# A minibinder against a bacterial CBS domain-containing protein

A methionine at the end of a target helix was the most distinctive residue of the site, lying in a hydrophobic patch bordered by charged side chains. The target was a bacterial CBS domain-containing protein, and the starting design was a 93-residue helical minibinder.

Target sequence: MKVQDVIETNACFLHEEDTILHASKFMKEERIRNLPVVDQNKKLVGLITLREIIETMFHNPDQILVRSAMLKQEQVVSVTQDIDLTQAIKIMMENKFGCLPVIDTKGILIGIISEANLLKVLQKYASLPLKS

Starting binder: SEDEEYKELAERLAKHLAKLYENKDSKNYKAYFMLAIDLLLRALDYLGKEEFARKLFKNLFKENPELKDEFEKILEEMDEESKELYKKYMKNQ

The predicted pose of the binder on its target:
């Protein structure tokens, strides 16, 4: 099974010019701790986590943009859609990521793998009878 | 460790709530206080250490007796999930 078999292609993401207040609300509504950040061409440029949002509380958050608080691309772990799913899960577990961005060879965000997404896949297979 | 990270963030947020209350005449006070409540409850929920959360609130309100009434007043305007999390952490206090 490959990443492409379980990828969420309607993944939530943020733009660099979004506010931290928007990012916080969006994370809460989607029940996630990590959101990919893209540029206007949907190229992955960063990642914002609950930690980065909390840190802005200590510095007057109402004008802080996502680009100012986000982890930059060089700090972000991502995968391609052709990688084995077990390897992607290992990366998520080793780095304790709730979300792993999936990019193409040009760095364009294709989707995400999330713990919630993986649980939905598991639930689907757990509820189906096995065929011999 | 991620557990120690979220414990530190939750404790810092709790202290930040006390600072906000000390300056409750400031511009946008209610919005910042509400956001700090939200982030504190989310950090504690992600951490998943119910006894740690209970001790954190007990110490916060022991050290800041008037803060509890303000916290609960603002929390009443927040979503049901936030209210249920708080009730869980304040049970038997």
């Amino acid at each position: 099974m490959k990443v492409q078999d379980v990828i969420e292609t309607n993944a939530c993401f943020l733009h660099e010019e979004d506010t931290i207040l928007h990012a916080s609300k969006f994370m809460k509504e989607e029940r996630i701790r990590n959101l990919p950040v893209v540029d206007q061409n949907k190229k992955l440029v960063g990642l914002i986590t609950l930690r980065e949002i909390i840190e802005t509380m200590f510095h007057n958050p109402d004008q802080i943009l996502v680009r100012s608080a986000m982890l930059k691309q060089e700090q972000v772990v991502s995968v391609t859609q052709d990688i084995d799913l077990t390897q992607a899960i290992k990366i998520m577990m080793e780095n304790k990521f709730g979300c792993l961005p999936v990019i193409d060879t040009k760095g364009i965000l294709i989707g995400i793998i999330s713990e919630a997404n993986l649980l939905k896949v598991l639930q689907k297979y757990a509820s189906l009878p096995l065929k011999s | 460790s991620e557990d120690e990270e979220y414990k530190e963030l939750a404790e810092r947020l709790a202290k930040h709530l006390a600072k906000l209350y000390e300056n409750k005449d400031s511009k946008n006070y209610k919005a910042y206080f509400m956001l700090a409540i939200d982030l504190l409850l989310r950090a504690l929920d992600y951490l998943g250490k119910e006894e740690f959360a209970r001790k954190l609130f007990k110490n916060l309100f022991k050290e800041n007796p008037e803060l509890k009434d303000e916290f609960e007043k603002i929390l009443e305007e927040m979503d049901e999930e936030s209210k249920e999390l708080y009730k869980k952490y304040m049970k038997n206090q």

All structures and binding effects described here were inferred by computation, and none was observed experimentally. Each mutant was built from and compared with the current lead, initially the starting design.

## The charged contacts of helices 1 and 2

E2K/R12F/R42K was predicted to be strongly deleterious. Binder Arg12 had formed a salt bridge with target Glu55, and binder Arg42 had hydrogen-bonded to target Ser24. The mutant could not be placed reliably, so its contacts were unknown.

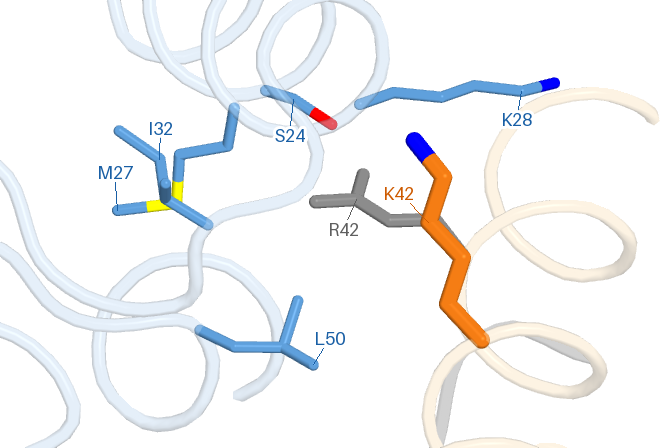
R42K superimposed on the earlier pose near target Ser24, Lys28 and Leu50, with the old side chain gray, the new one orange and target residues blue. In every panel, a dashed line is a polar contact in that particular model; the text follows the consensus of the predictions, so the two can differ.

E2Q/R12V was also heavily disfavored by the calculation, and its binding mode was uncertain. Binder Glu2 had only grazed target Lys96, making the loss of the Arg12 contacts with target Glu55 and Phe58 the likelier cause.

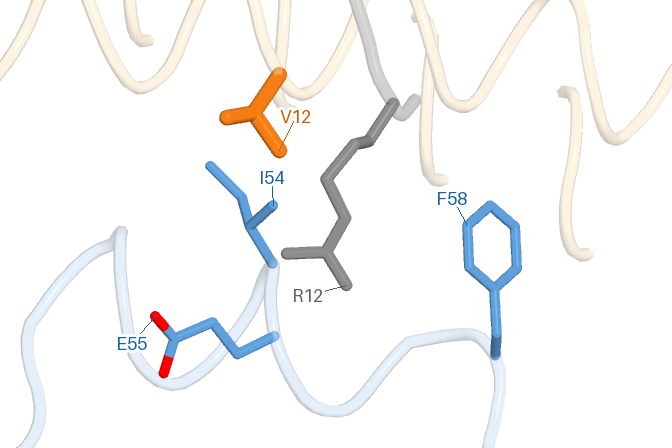
R12V near target Ile54, Glu55 and Phe58.

N28K/R42M/Y46Q was predicted to be beneficial and became the current lead. Binder Met42 gave up the hydrogen bonds to target Ser24 but lay against target Lys28, Arg33 and Leu50, where a neutral chain plausibly suited the positive surroundings. The binder's new Lys28 paired with target Asp62, while its Gln46 scarcely reached target Arg33. These contributions could not be separated.

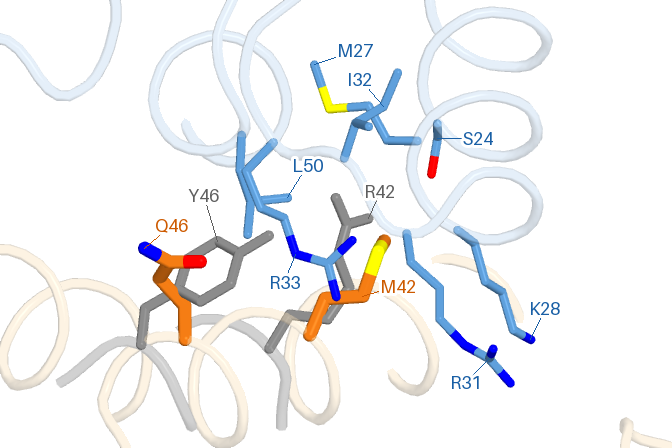
R42M/Y46Q near target Ser24, Lys28, Arg33 and Leu50.

## The hydrophobic patch and its border

Predicted affinity was far lower for R12Y/L13F, which yielded no dependable complex. The mutant removed the charge facing target Glu55 and may have crowded target Ile54 and Met57, where binder Leu13 had rested.

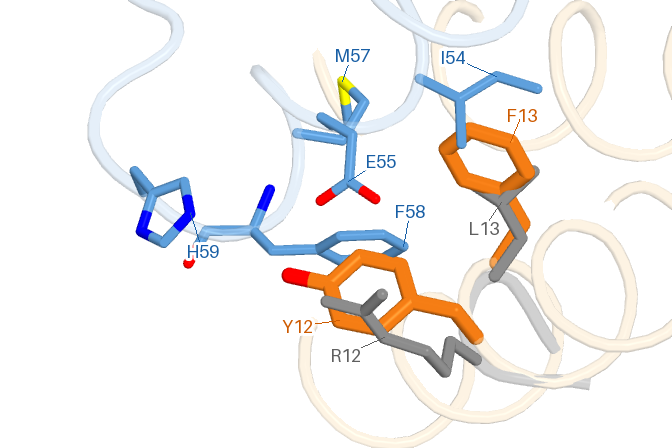
R12Y/L13F superimposed on the earlier pose near target Ile54, Glu55, Met57 and Phe58.

With A31S/L35F the modelled interaction became stronger, and both replacements were kept. Binder Leu35 had touched target Leu21 and Met57, whereas Phe35 also reached target Ile20, Ser24 and Ile53. Binder Ser31 made no lasting contact, so fuller packing by the ring was the likely, though untested, explanation.

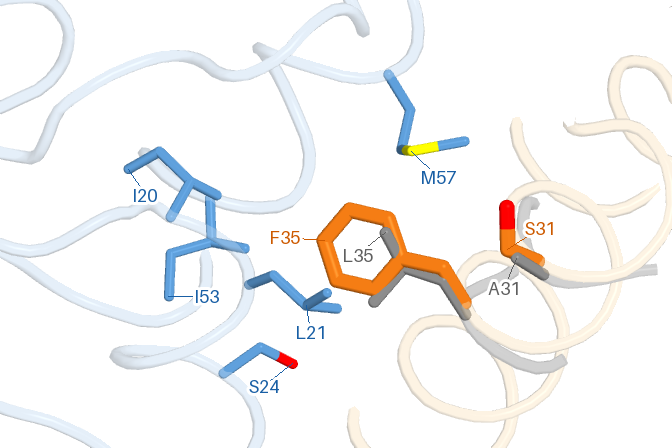
A31S/L35F near target Ile20, Leu21, Ser24, Ile53 and Met57.

L9D/E81D was favored by the calculation and carried forward. Binder Asp9 turned a packing contact with target Arg51 into a salt bridge while still touching target Ile54, plausibly improving the charge match. Binder Asp81 preserved the bridge to target Arg31 with a shorter chain.

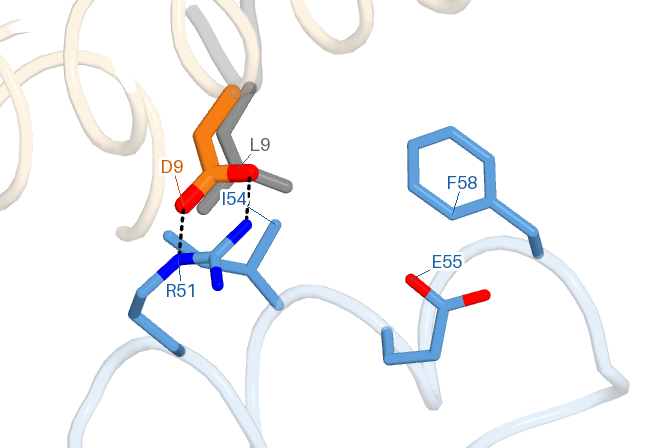
L9D near target Arg51, Ile54 and Glu55.

## The target loop after Met57 and the flank at Lys28

H16G/S82N was predicted to be severely damaging. Binder His16 had covered target Met57 and Phe58, but glycine only brushed Phe58 and may also have loosened the helix. Binder Asn82 retained the hydrogen bond to target Lys28.

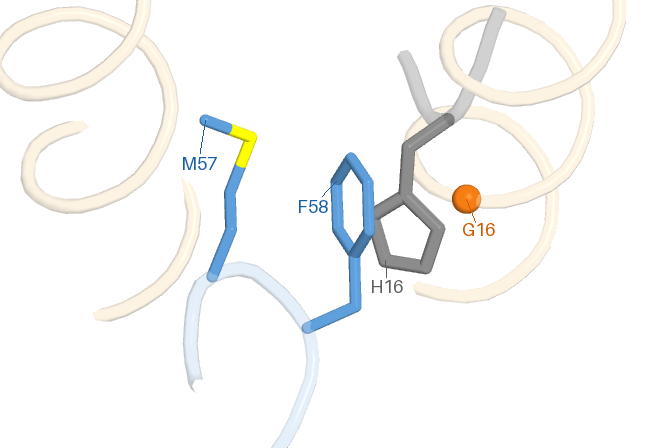
H16G near target Met57 and Phe58.

Y32Q/S82N gave much lower predicted affinity. Binder Tyr32 had spanned target Met57, Asn60, Pro61 and Asp62, hydrogen-bonding to the last. Glutamine kept only a marginal contact with Met57, suggesting that the loop needed more cover.

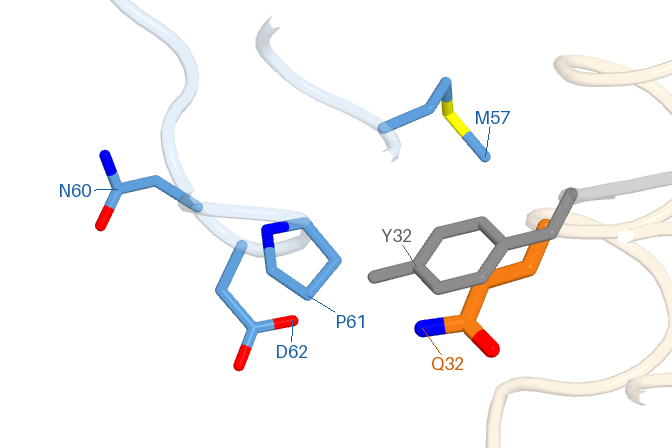
Y32Q near target Met57, Asn60, Pro61 and Asp62.

The calculation strongly disfavored R12H/D38P. Salt bridges to target Glu55 and Lys28 disappeared and the binder shifted, its His12 meeting target His59 and the Phe58 backbone. Proline may additionally have distorted binder helix 2.

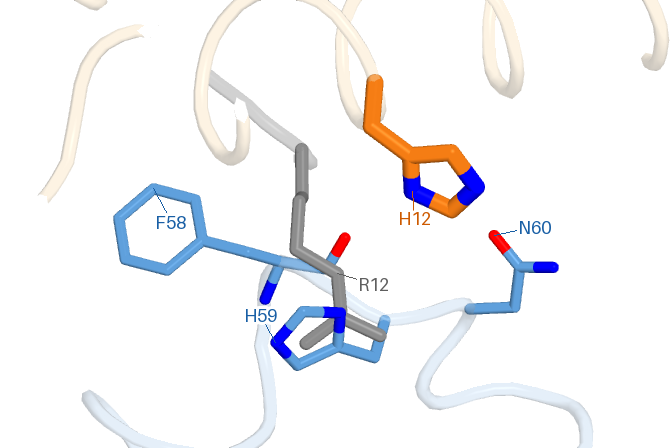
R12H near target Phe58, His59 and Asn60, with the old binder superimposed on the new pose.

D79S/S82Y weakened the modelled interaction. Target Lys28 had received a salt bridge from binder Asp79 and a hydrogen bond from Ser82. It now had a hydrogen bond from Ser79 and packing from Tyr82, probably poorer compensation for its charge.

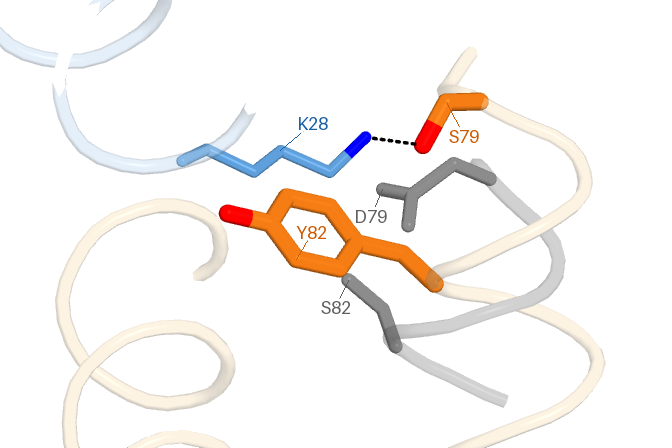
D79S/S82Y around target Lys28.

K24R/Y32Q/S82N was predicted to be highly deleterious. Binder position 24 stayed out of steady contact, and Gln32 again abandoned most of the target loop, just grazing Pro61. Because S82N accompanied both glutamine mutants, a cost from it could not be excluded.

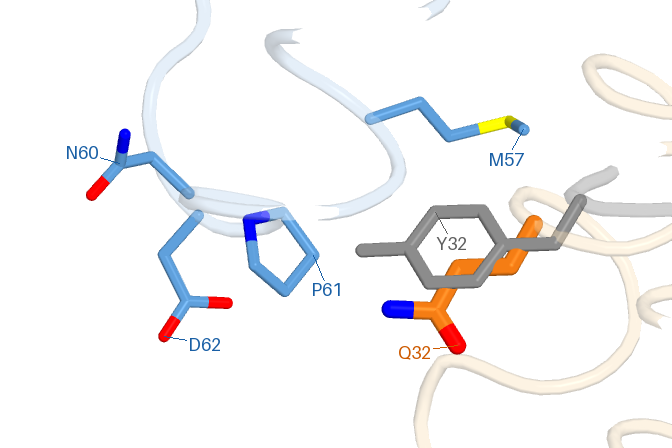
Y32Q beside target Met57 and the Asn60 to Asp62 segment.

K7E/Y32M was predicted to be advantageous and became the current lead. Binder Met32 lost the tyrosine's hydrogen bond to target Asp62 but settled against target His59 and Asn60, while binder His16 gained a hydrogen bond to the target Met57 backbone. Binder Glu7 had no steady partner, and binder Lys28 lost its salt bridge. A flexible nonpolar chain may have suited the loop, although these mixed changes explained the gain only partly.

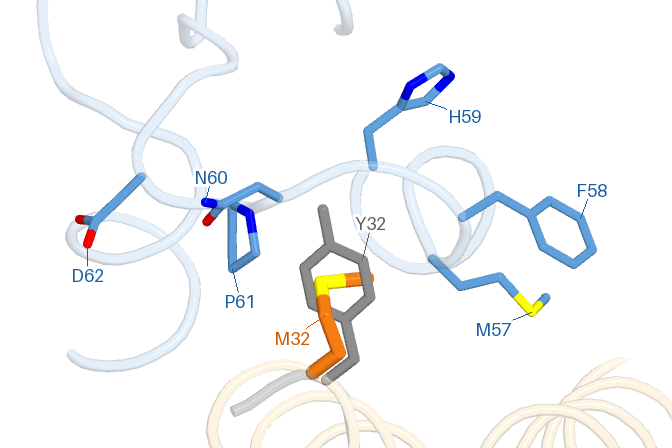
Y32M along the target loop from Met57 to Asp62.

## The packing faces of helices 1 and 2

The modelled interaction became much weaker with R12Q/F35M. Binder Gln12 touched target Phe58 without bridging to Glu55, and binder Met35 lost the ring's contacts with target Ile20 and Ile53. Either loss could have been responsible.

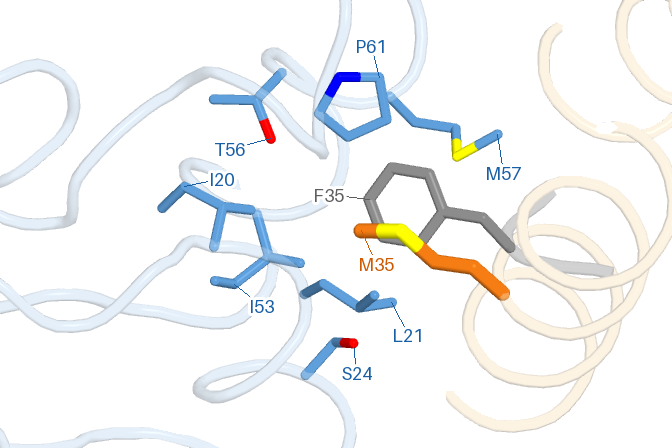
F35M near target Ile20, Ile53, Met57 and Pro61.

M32Y/M42D was predicted to be very damaging. Binder Tyr32 recovered its broad loop packing, but Asp42 touched only target Lys28, where methionine had also reached Met27, Arg33 and Leu50. That lost packing probably added to any cost of restoring tyrosine.

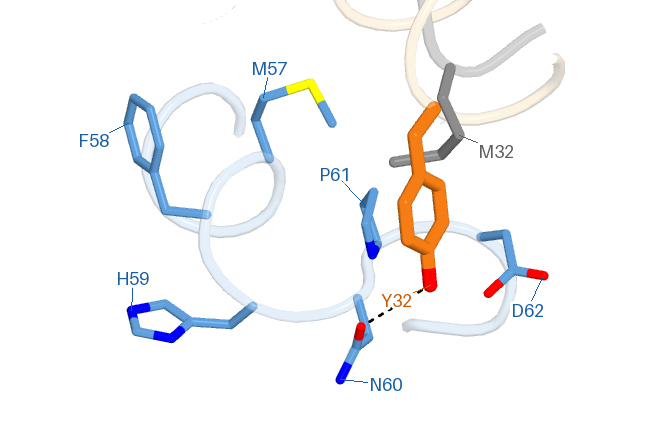
M32Y near target Met57, Asn60, Pro61 and Asp62.

Y6F/D9F was predicted to be neutral and was not retained. Binder Phe6 kept its contact with target Leu50 but not Arg51. Binder Phe9 exchanged a salt bridge for packing along target Arg51, Ile54 and Glu55, and removed a negative charge near Glu55. These effects may have cancelled.

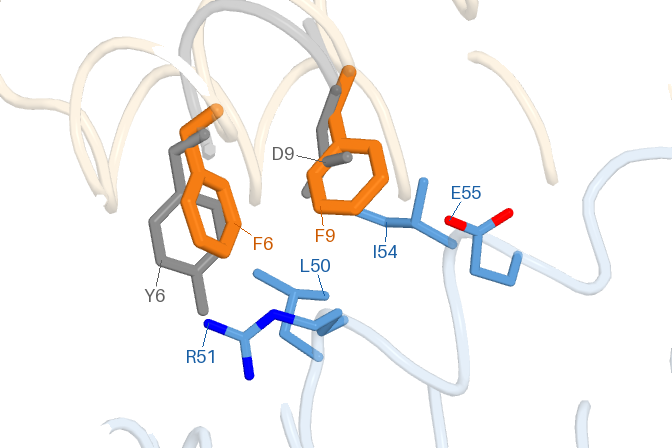
Y6F/D9F near target Leu50, Arg51, Ile54 and Glu55.

Predicted affinity fell sharply with E5D/F35V/Q46E. Binder Asp5 still paired with target Arg51, and binder Glu46 gained a bridge to target Arg33. The small Val35, however, no longer reached target Ile20, Ile53 or Pro61, a loss that apparently outweighed the added ion pair.

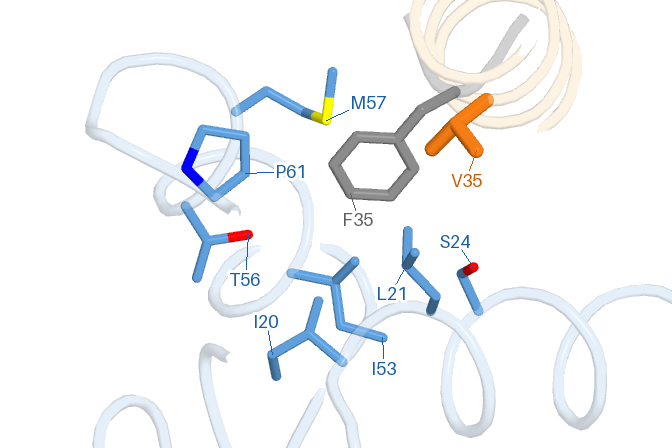
F35V near target Ile20, Leu21, Ile53 and Met57.

H16V/M42Q/D81E was strongly disfavored by the calculation. Binder Val16 could not hydrogen-bond to the target Met57 backbone, Gln42 retained only target Lys28, and Glu81 switched from target Arg31 to that lysine. The whole binder moved, obscuring individual effects.

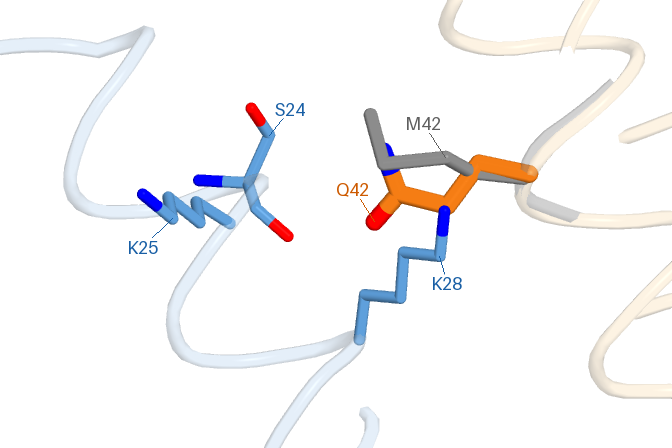
M42Q near target Ser24, Lys25 and Lys28, with the old binder superimposed on the new pose.

L13W/A43V/Q46Y greatly weakened the modelled interaction. Binder Val43 touched target Ile54 and binder Tyr46 hydrogen-bonded to target Arg33, but binder positions 13 and 39 both lost contact with Ile54. Tryptophan may have been too bulky for this patch.

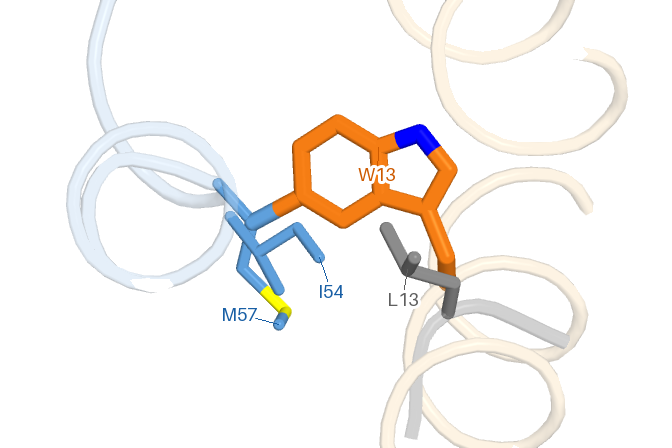
L13W near target Ile54 and Met57.

S1V/L13Y was predicted to be strongly deleterious. Binder Tyr13 still lay on target Ile54 and Met57 and added a hydrogen bond to the target Leu50 backbone, while binder Val1 met target Lys96. These contacts did not explain the result, although the separation of binder Tyr6 from target Leu50 suggested disturbed packing nearby.

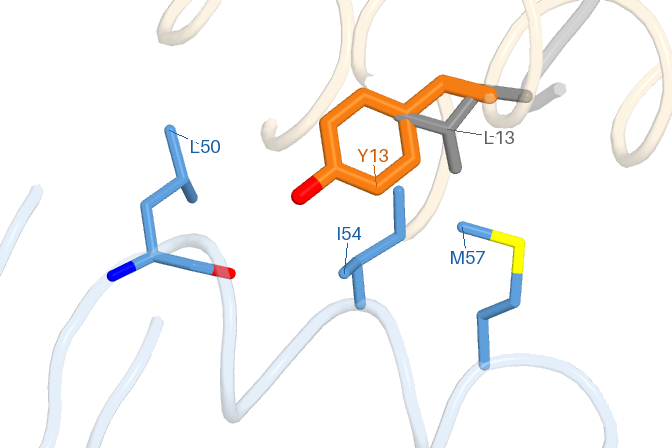
L13Y near target Leu50, Ile54 and Met57.

## The interface as a whole

The best design was the lead established by K7E/Y32M. It carried K7E/L9D/N28K/A31S/Y32M/L35F/R42M/Y46Q/E81D, and the calculation favored it far above the starting design.

Final binder: SEDEEYEEDAERLAKHLAKLYENKDSKKYKSMFMFAIDLLLMALDQLGKEEFARKLFKNLFKENPELKDEFEKILEEMDEDSKELYKKYMKNQ

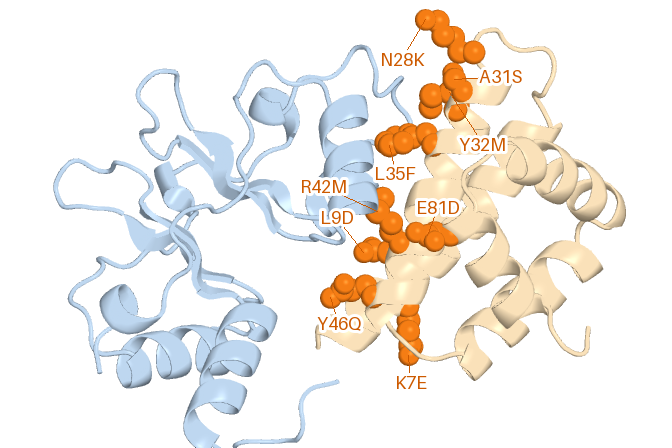
The final complex, with the target pale blue, the binder pale orange and side chains differing from the start as orange spheres.

The predictions favored a closely fitted, largely nonpolar center, although no replacement was tested alone. On the binder, this meant Leu13 and Leu39 against target Ile54 and Met57, an aromatic Phe35 reaching target Ile20 and Ile53, and His16 bonded to the target Met57 backbone. Flexible methionines suited binder position 32, along the target loop, and position 42, between target Met27 and Leu50.

Around this center, the favored design matched charges. Binder Arg12 faced target Glu55, while binder acids met target Arg51 (Glu5 and Asp9), Lys28 (Asp38 and Asp79), Arg33 (Asp45) and Arg31 (Asp81). Phenylalanines at binder positions 6 and 9 were predicted to be tolerated together. The calculations argued against mutants that replaced binder Arg12 or His16, placed an aromatic ring at 13, shrank Phe35, put glutamine at 32 or a polar chain at 42, or removed an acid beside target Lys28.